User: The target is a DUF3225 domain-containing protein from Micromonosporaceae: MEIDRADVVAEVTTAFAGYEQALVDGDAERICGYFWDSDRTVRFGLADHQYGLEEQRKWRAAQPPLPPGRRLVDPVITTFGLDLAVVTTRFGYVGTAATGRQTQTWVRLPVGWRIVTAHVSEPLPAAPEV

The starting binder is an antibody Fv: VH: EVQLVESGAEVKKPGSSVKVSCKASGYTFTDHSIHWVRQAPGQGLEWMGGITPRNGRTYYAQKFQGRVTITADESTSTAYMELSSLRSEDTAVYYCARDLGLDLDDEEVWGQGTTVTVSS VL: QSALTQPASVSGSLGQSVTISCTGTSSNLGGKNPASWYQQHPGKAPNLMIYENTRMSGVSNRFSGSKSGNTASLTISGLQAEDEADYYCSSYLVLNRYVFGGGTKLTVL

Structure prediction before any mutation:
């Protein structure tokens, strides 16, 4: 299994960039188009979760636009063979203190690269020592 | 204080390569991306590419894909840009810049620029 | 050709206002891609002035940025002699990539 084969990294980079642009544009249909169309697709958001793409479609249709100024920090694209990738990045919105991280598992399906699992988190505030 | 100090001016012949260095100080080198922007005499700014030093990932403008190589050396806090197959149109000032990141109270910092002259 | 289009020059009198335009496409500026404005004096490196609608630390409130459709605008009010410089727009493309406009020379009359 070849890790980070250049042409595979390039394909995933293009797909991930497309997803991020759809997210920035607030285009719910395009965003969902980057996900595996299955009842087995899972997304855990900051304060929400969706089991299956149909739950995500409903959730995204009800969401307000993201704040402006979204930037990524330290994006990492790692590919395993021809058909599997993990994409991680931190993200934030310039002018705000809000930061988060996301992890996505991408799989090359017959229809193209699709996100099969996604997880978004924020660091919790520091807890008092016990 | 954050500083980016670039290597000195270069005179090159067509067909050769040039490698410009950019030494960073005053911050944690892996916390920000470094970008390379050039400016030909009397012309505008042109983004060439950039690097995320924490993991070495690079991004290149399509115009320079295949001719430019950007690297970073964390141990010396130095980024490099190498441009190959030089032509007279590559005569320009080459800047490195540390991006703004997520905190608007951080500043975007630019190097002083490196003049590269390509002539026969 | 620059990816973003700016007028080659603009001029204004001391104390007046001037607006510099920057036009792109729906994919490189017209979406919610952040637009930025840089000032460059002769012989100096560019200096980031505006990110989206936010002025960088130390930048006069005479400078303001806006964006509508595929066009970003920099407005400079109360023109002063030191405002005479070249001005560049840029856009942050997702995944840490950038494009610049061709630049606009501002002359203060």
């Amino acid at each position: 299994m070849e890790i980070d084969r250049a042409d595979v990294v390039a394909e995933v980079t293009t797909a991930f960039a497309g997803y991020e642009q759809a997210l920035v544009d607030g285009d719910a249909e395009r965003i969902c188009g980057y996900f595996w169309d299955s009842d087995r697709t899972v997304r855990f958001g900051l304060a929400d979760h969706q089991y299956g793409l149909e739950e995500q479609r409903k959730w995204r249709a009800a969401q307000p636009p993201l704040p402006p100024g979204r930037r990524l920090v330290d994006p990492v694209i790692t590919t395993f063979g021809l058909d599997l990738a993990v994409v991680t990045t931190r993200f934030g919105y310039v002018g705000t203190a809000a930061t988060g991280r996301q992890t996505q598992t991408w799989v090359r399906l017959p229809v193209g690269w699709r996100i099969v699992t996604a997880h978004v988190s924020e660091p919790l505030p520091a807890a008092p020592e016990v | 204080e954050v500083q980016l100090v670039e290597s000195g001016a270069e005179v090159k012949k067509p067909g050769s390569s040039v490698k410009v260095s950019c030494k960073a100080s005053g911050y944690t080198f892996t916390d920000h991306s470094i970008h390379w922007v050039r400016q030909a005499p009397g012309q505008g700014l042109e983004w060439m590419g950039g690097i995320t030093p924490r993991n070495g990932r690079t991004y290149y403008a399509q115009k320079f894909q295949g001719r430019v190589t950007i690297t970073a050396d964390e141990s010396t806090s130095t980024a490099y840009m190498e441009l190959s197959s030089l032509r007279s149109e590559d005569t320009a000032v080459y800047y490195c810049a540390r991006d703004l990141g997520l905190d608007l109270d951080d500043e975007e910092v630019w190097g002083q620029g490196t003049t590269v002259t390509v002539s026969s | 050709q620059s990816a973003l289009t700016q007028p080659a020059s603009v001029s204004g009198s001391l104390g007046q206002s001037v607006t510099i335009s920057c036009t792109g496409t729906s994919s490189n500026l017209g979406g919610k891609n952040p637009a930025s404005w840089y000032q460059q004096h002769p012989g100096k490196a560019p200096n980031l002035m505006i990110y989206e609608n936010t002025r960088m630390s130390g930048v006069s409130n005479r400078f303001s940025g806006s964006k509508s459709g595929n066009t970003a605008s920099l407005t400079i009010s109360g023109l002063q002699a030191e405002d005479e410089a070249d001005y560049y727009c840029s856009s942050y493309l997702v995944l840490n990539r950038y494009v610049f406009g061709g630049g606009t020379k501002l002359t203060v009359l």

How does it sit on the target?

Model: Every structure and binding effect here is a computational prediction, not a measurement. Numbering is sequential along each chain; binder residues carry VH or VL, and the rest are the target's.

Arg71, on a target strand, forms a salt bridge with VH Asp99 and hydrogen bonds with VL Tyr51 and VL Tyr98, while VH Leu102 lies against it. CDR-H2 meets Asp74 and Pro75, and CDR-L3 rests on the helix bearing Phe16.

User: With VL S27T as the first step, would the binder hold on more firmly?

Model: No, it is predicted to hold about as firmly as before. Serine and threonine both only graze Gln21 from CDR-L1, so the extra methyl seems to have little to do. The start remains the parent sequence, the best-ranked design so far.

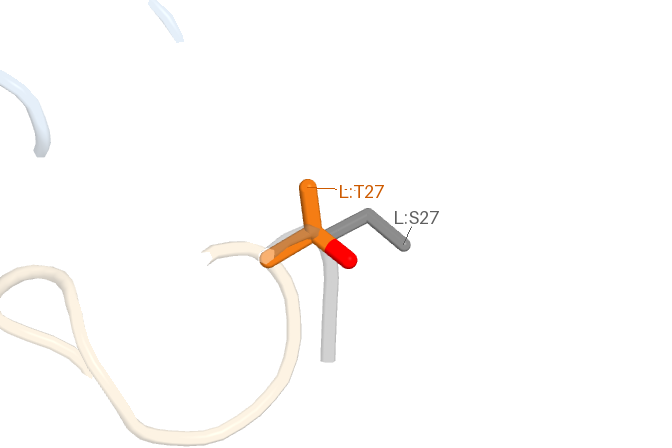
VL S27T, old side chain gray and new orange, with no target residue (blue in other close-ups) near enough to draw. Each close-up shows one of several predicted models, with close polar atoms joined by dashes; the text goes by what most predictions agree on, which may be fewer bonds.

User: Is VL N96W predicted to strengthen or weaken binding?

Model: To weaken it, so the substitution is dropped. The CDR-L3 asparagine lightly touches Leu72 and Pro75. Tryptophan cannot be placed reliably, so crowding is only a guess at the cause.

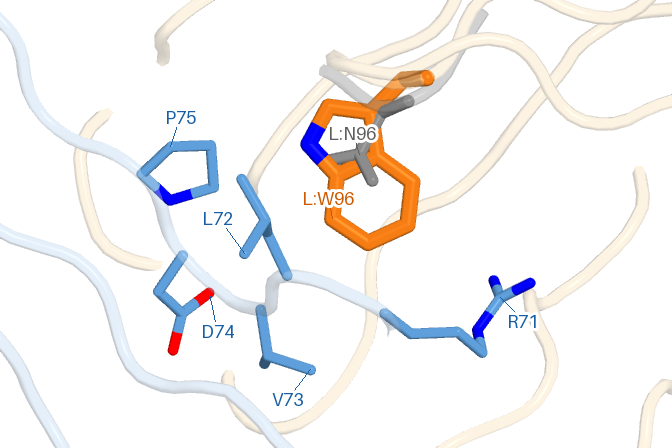
VL N96W with target residues Arg71 through Pro75.

User: What would you expect VH R57F to do to binding?

Model: Probably strengthen it. The CDR-H2 arginine only skims Val9, Pro75 and Ile77, whereas phenylalanine settles against the last two. This nonpolar patch likely suits an aromatic ring better than a charge. VH Phe57 joins the parent sequence.

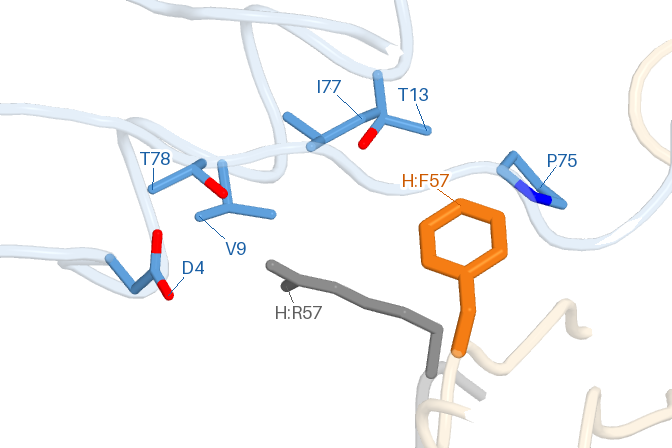
VH R57F with target residues including Val9, Pro75 and Ile77.

User: Does VL L95Y leave affinity intact?

Model: No, predicted affinity drops, and leucine stays. From CDR-L3 it rests on Phe16; tyrosine keeps that contact and also reaches Thr13 and Pro75. The added contacts don't explain the loss, though a rigid ring with a polar tip may fit poorly here.

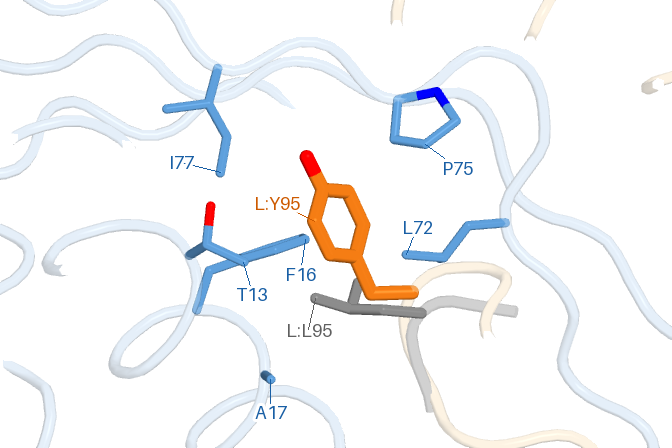
VL L95Y with target residues including Thr13, Phe16 and Pro75.

User: Would VH L104G be worth keeping?

Model: No, modelled binding declines. The CDR-H3 leucine lies against Gly95 in a target loop, while glycine merely brushes Thr96. VH Leu100 and VH Leu102 gain packing, but apparently too little to offset a lost side chain and a possibly floppier loop.

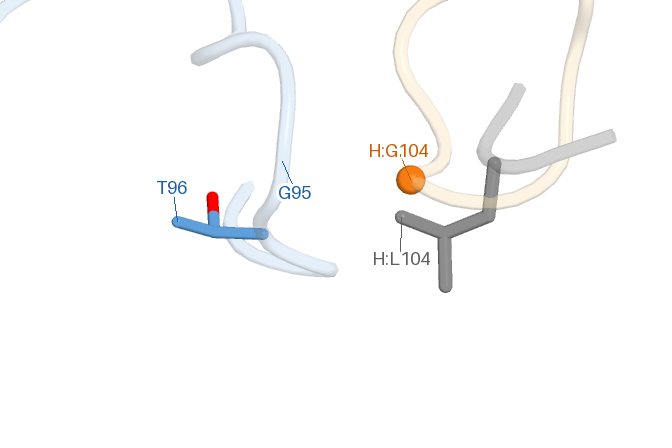
VH L104G with target Gly95 and Thr96.

User: Is binding better after VL G31K, or not?

Model: Better, in the prediction, so lysine is carried forward. The contacts offer no clear reason: the CDR-L1 glycine hardly reaches Asp25, and lysine hardly reaches Pro68. Elsewhere, VH Leu102 gains the target's Val94, VL Val94 trades Ala17 for Val24, VH Thr52 eases off Asp74, and VH Asp99 loses its salt bridge.

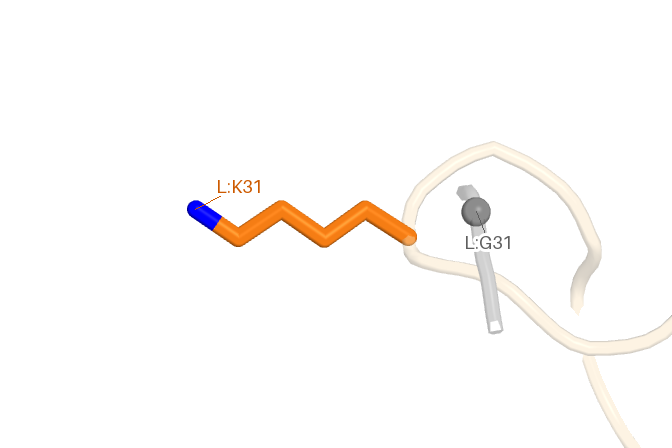
VL G31K, with the old binder laid onto the new pose and no target residue close enough to draw.

User: With VH R54Y and VL K31R together, would the binder hold more firmly?

Model: No, less firmly, as modelled, and neither is kept. In CDR-H2, tyrosine still touches Asp74 but loses arginine's salt bridge to it. VL Arg31 gains packing on Gln21 and a salt bridge to Asp25, yet sits near the like-charged Arg30. Either substitution could be responsible.

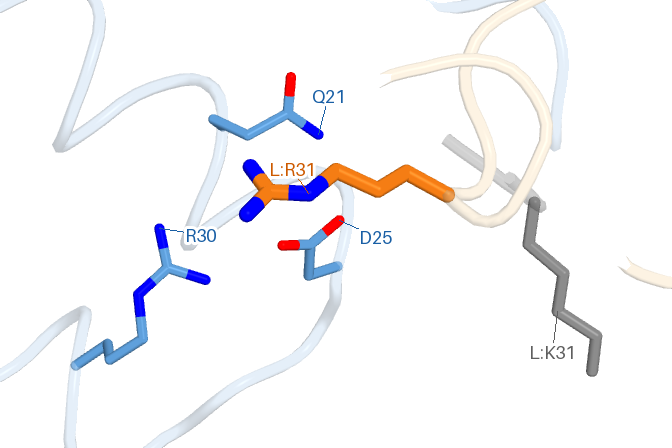
VL K31R with target Gln21, Asp25 and Arg30, the old binder laid onto the new pose.

User: Is VH L102V predicted to strengthen or weaken binding?

Model: To weaken it greatly, so leucine stays. It spans Arg71, Val73, Gly92, Tyr93 and Val94 on the target, and its backbone hydrogen-bonds to that of Gly95. Valine touches Val73, Gly92 and Thr99 and loses that bond. Being shorter and branched next to the backbone, it probably cannot seat CDR-H3 the same way.

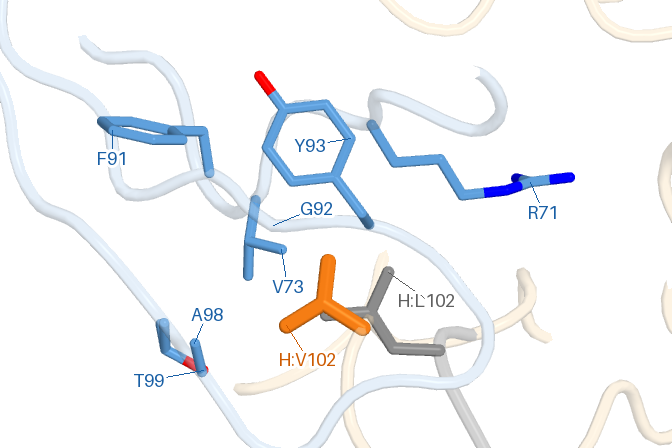
VH L102V with target residues including Arg71, Val73, Gly92 and Thr99.

User: What should VH N55T do to binding, if anything?

Model: It is expected to strengthen it. The CDR-H2 asparagine hydrogen-bonds to the backbone of Asp74 and Pro75 and touches Val76. Threonine keeps the Pro75 bond and Val76 contact while packing against Asp74. Its compact pairing of hydroxyl and methyl may fit more snugly, and it enters the parent sequence.

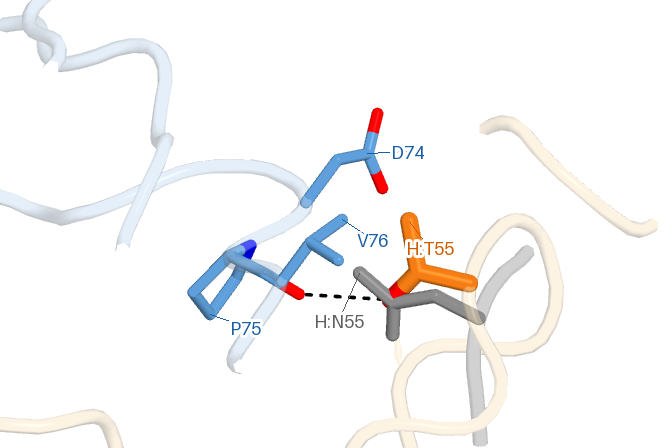
VH N55T with target Asp74, Pro75 and Val76.

User: Does VH T55R leave affinity intact?

Model: No, computed affinity falls, so threonine remains. Arginine keeps only the Val76 contact, giving up the Asp74 packing and the Pro75 hydrogen bond. Its polar end probably extends too far to meet the target backbone.

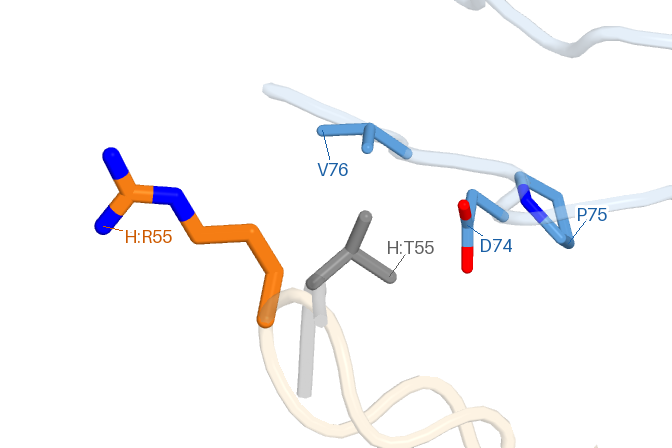
VH T55R with target Asp74, Pro75 and Val76.

User: Would VH R54A be worth adopting?

Model: No, predicted binding declines. Arginine lies against Asp74 and forms a salt bridge with it, whereas alanine scarcely reaches it. That loss seems to outweigh any relief from removing a positive charge near Arg90.

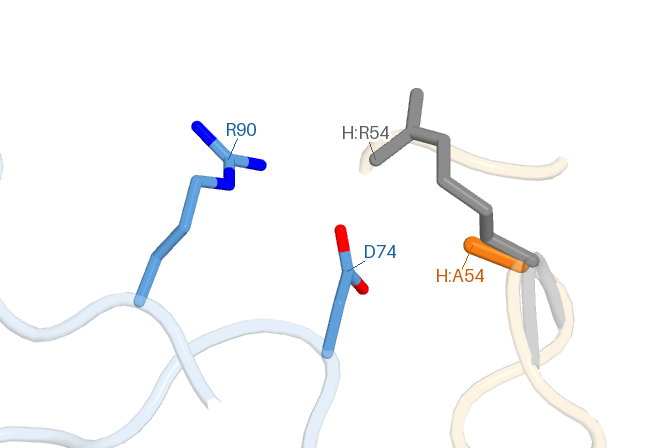
VH R54A with target Asp74 and Arg90.

User: Is binding better after VH T52S plus VL L95M?

Model: Yes, it is predicted to be better, and both are kept. In CDR-H2, serine hydrogen-bonds to Asp74, which threonine only grazes. Methionine retains leucine's contacts with Phe16, Ala17 and Leu72 and adds Glu20, perhaps because its flexible chain follows the helix surface. VL Lys32 also gains a salt bridge to Asp25. This step cannot apportion credit between the two.

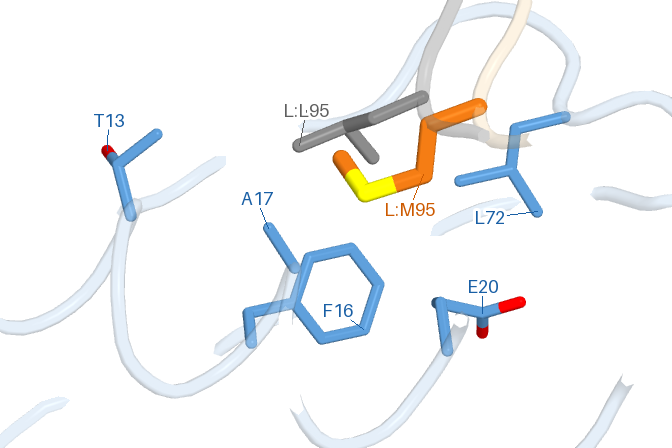
VL L95M with target Thr13, Phe16, Ala17, Glu20 and Leu72.

User: With VL K31L, would the binder hold more firmly?

Model: No, about as firmly, by prediction, so the parent sequence keeps lysine. Both side chains only brush Pro68, which suggests that a positive charge is not what matters at this position.

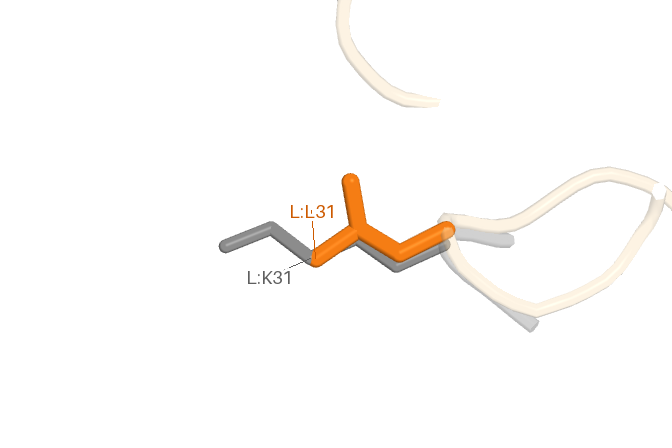
VL K31L, with no target residue close enough to draw.

User: Is VL N96V predicted to strengthen or weaken binding?

Model: To weaken it. In the current parent sequence, asparagine hydrogen-bonds to the backbone of Leu72. Valine touches Leu72, but its side chain cannot make that bond, and VL Pro34 and VL Tyr92 lose their packing on Gly69. With tryptophan also ranking lower, a small polar side chain seems preferred, and asparagine stays.

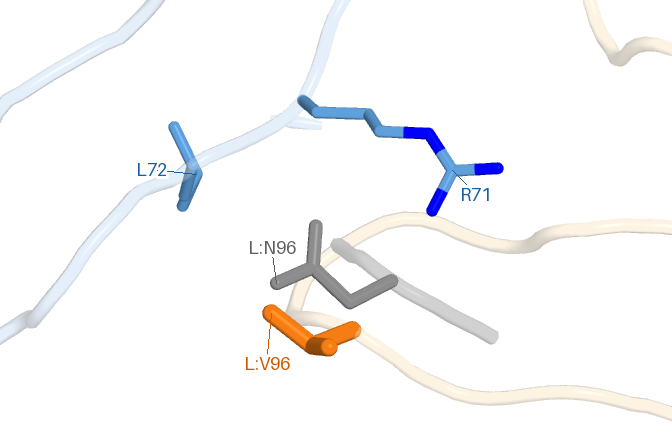
VL N96V with target Arg71 and Leu72.

User: What would you expect VH R54K to do to binding?

Model: Probably nothing, so arginine is retained. Lysine still lies against Asp74, without the salt bridge but also without the close approach to Arg90. Those changes may roughly cancel.

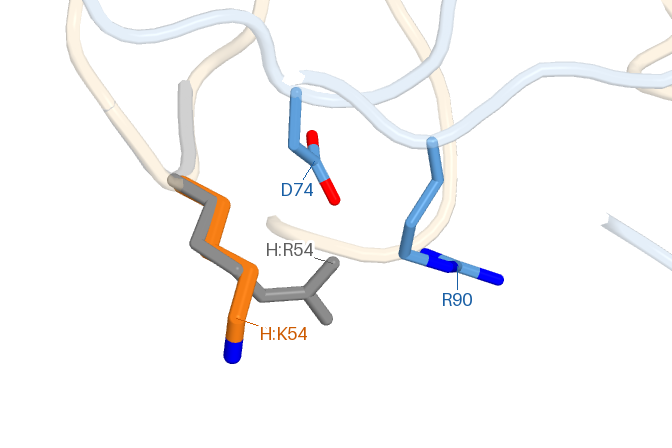
VH R54K with target Asp74 and Arg90.

User: Which variant ranks highest overall?

Model: This one: VH: EVQLVESGAEVKKPGSSVKVSCKASGYTFTDHSIHWVRQAPGQGLEWMGGISPRTGFTYYAQKFQGRVTITADESTSTAYMELSSLRSEDTAVYYCARDLGLDLDDEEVWGQGTTVTVSS VL: QSALTQPASVSGSLGQSVTISCTGTSSNLGKKNPASWYQQHPGKAPNLMIYENTRMSGVSNRFSGSKSGNTASLTISGLQAEDEADYYCSSYLVMNRYVFGGGTKLTVL

It carries VH T52S, N55T and R57F with VL G31K and L95M. Its predicted binding is far better than the start's, and its interface is modelled with confidence.

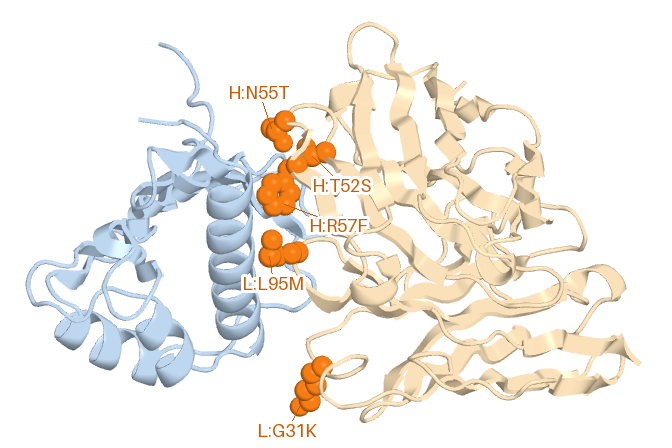
The final complex, target pale blue and binder pale orange, with side chains that differ from the start as orange spheres.

User: What does this target want from a binder?

Model: The predictions favor leucine at VH 102 against Arg71 and Gly92, supported by VH Leu104 on the Gly95 loop and by VL Tyr92 and VL Tyr98 around Arg71. Along Asp74 to Ile77, they favor a long, positive side chain at VH 54, a compact hydrogen-bonding one at VH 55 and phenylalanine at VH 57. VL 96 suits asparagine, bonded to the Leu72 backbone. Flexible, nonpolar methionine at VL 95 and serine at VH 52 are favored as a pair. At the edge, VL 27 accepts serine or threonine, and VL 31 lysine or leucine.

They argue against aromatic bulk at VL 95 or VL 96, valine at VL 96, arginine at VH 55, stripping the side chain from VH 54 or VH 104, and above all shortening VH Leu102 to valine.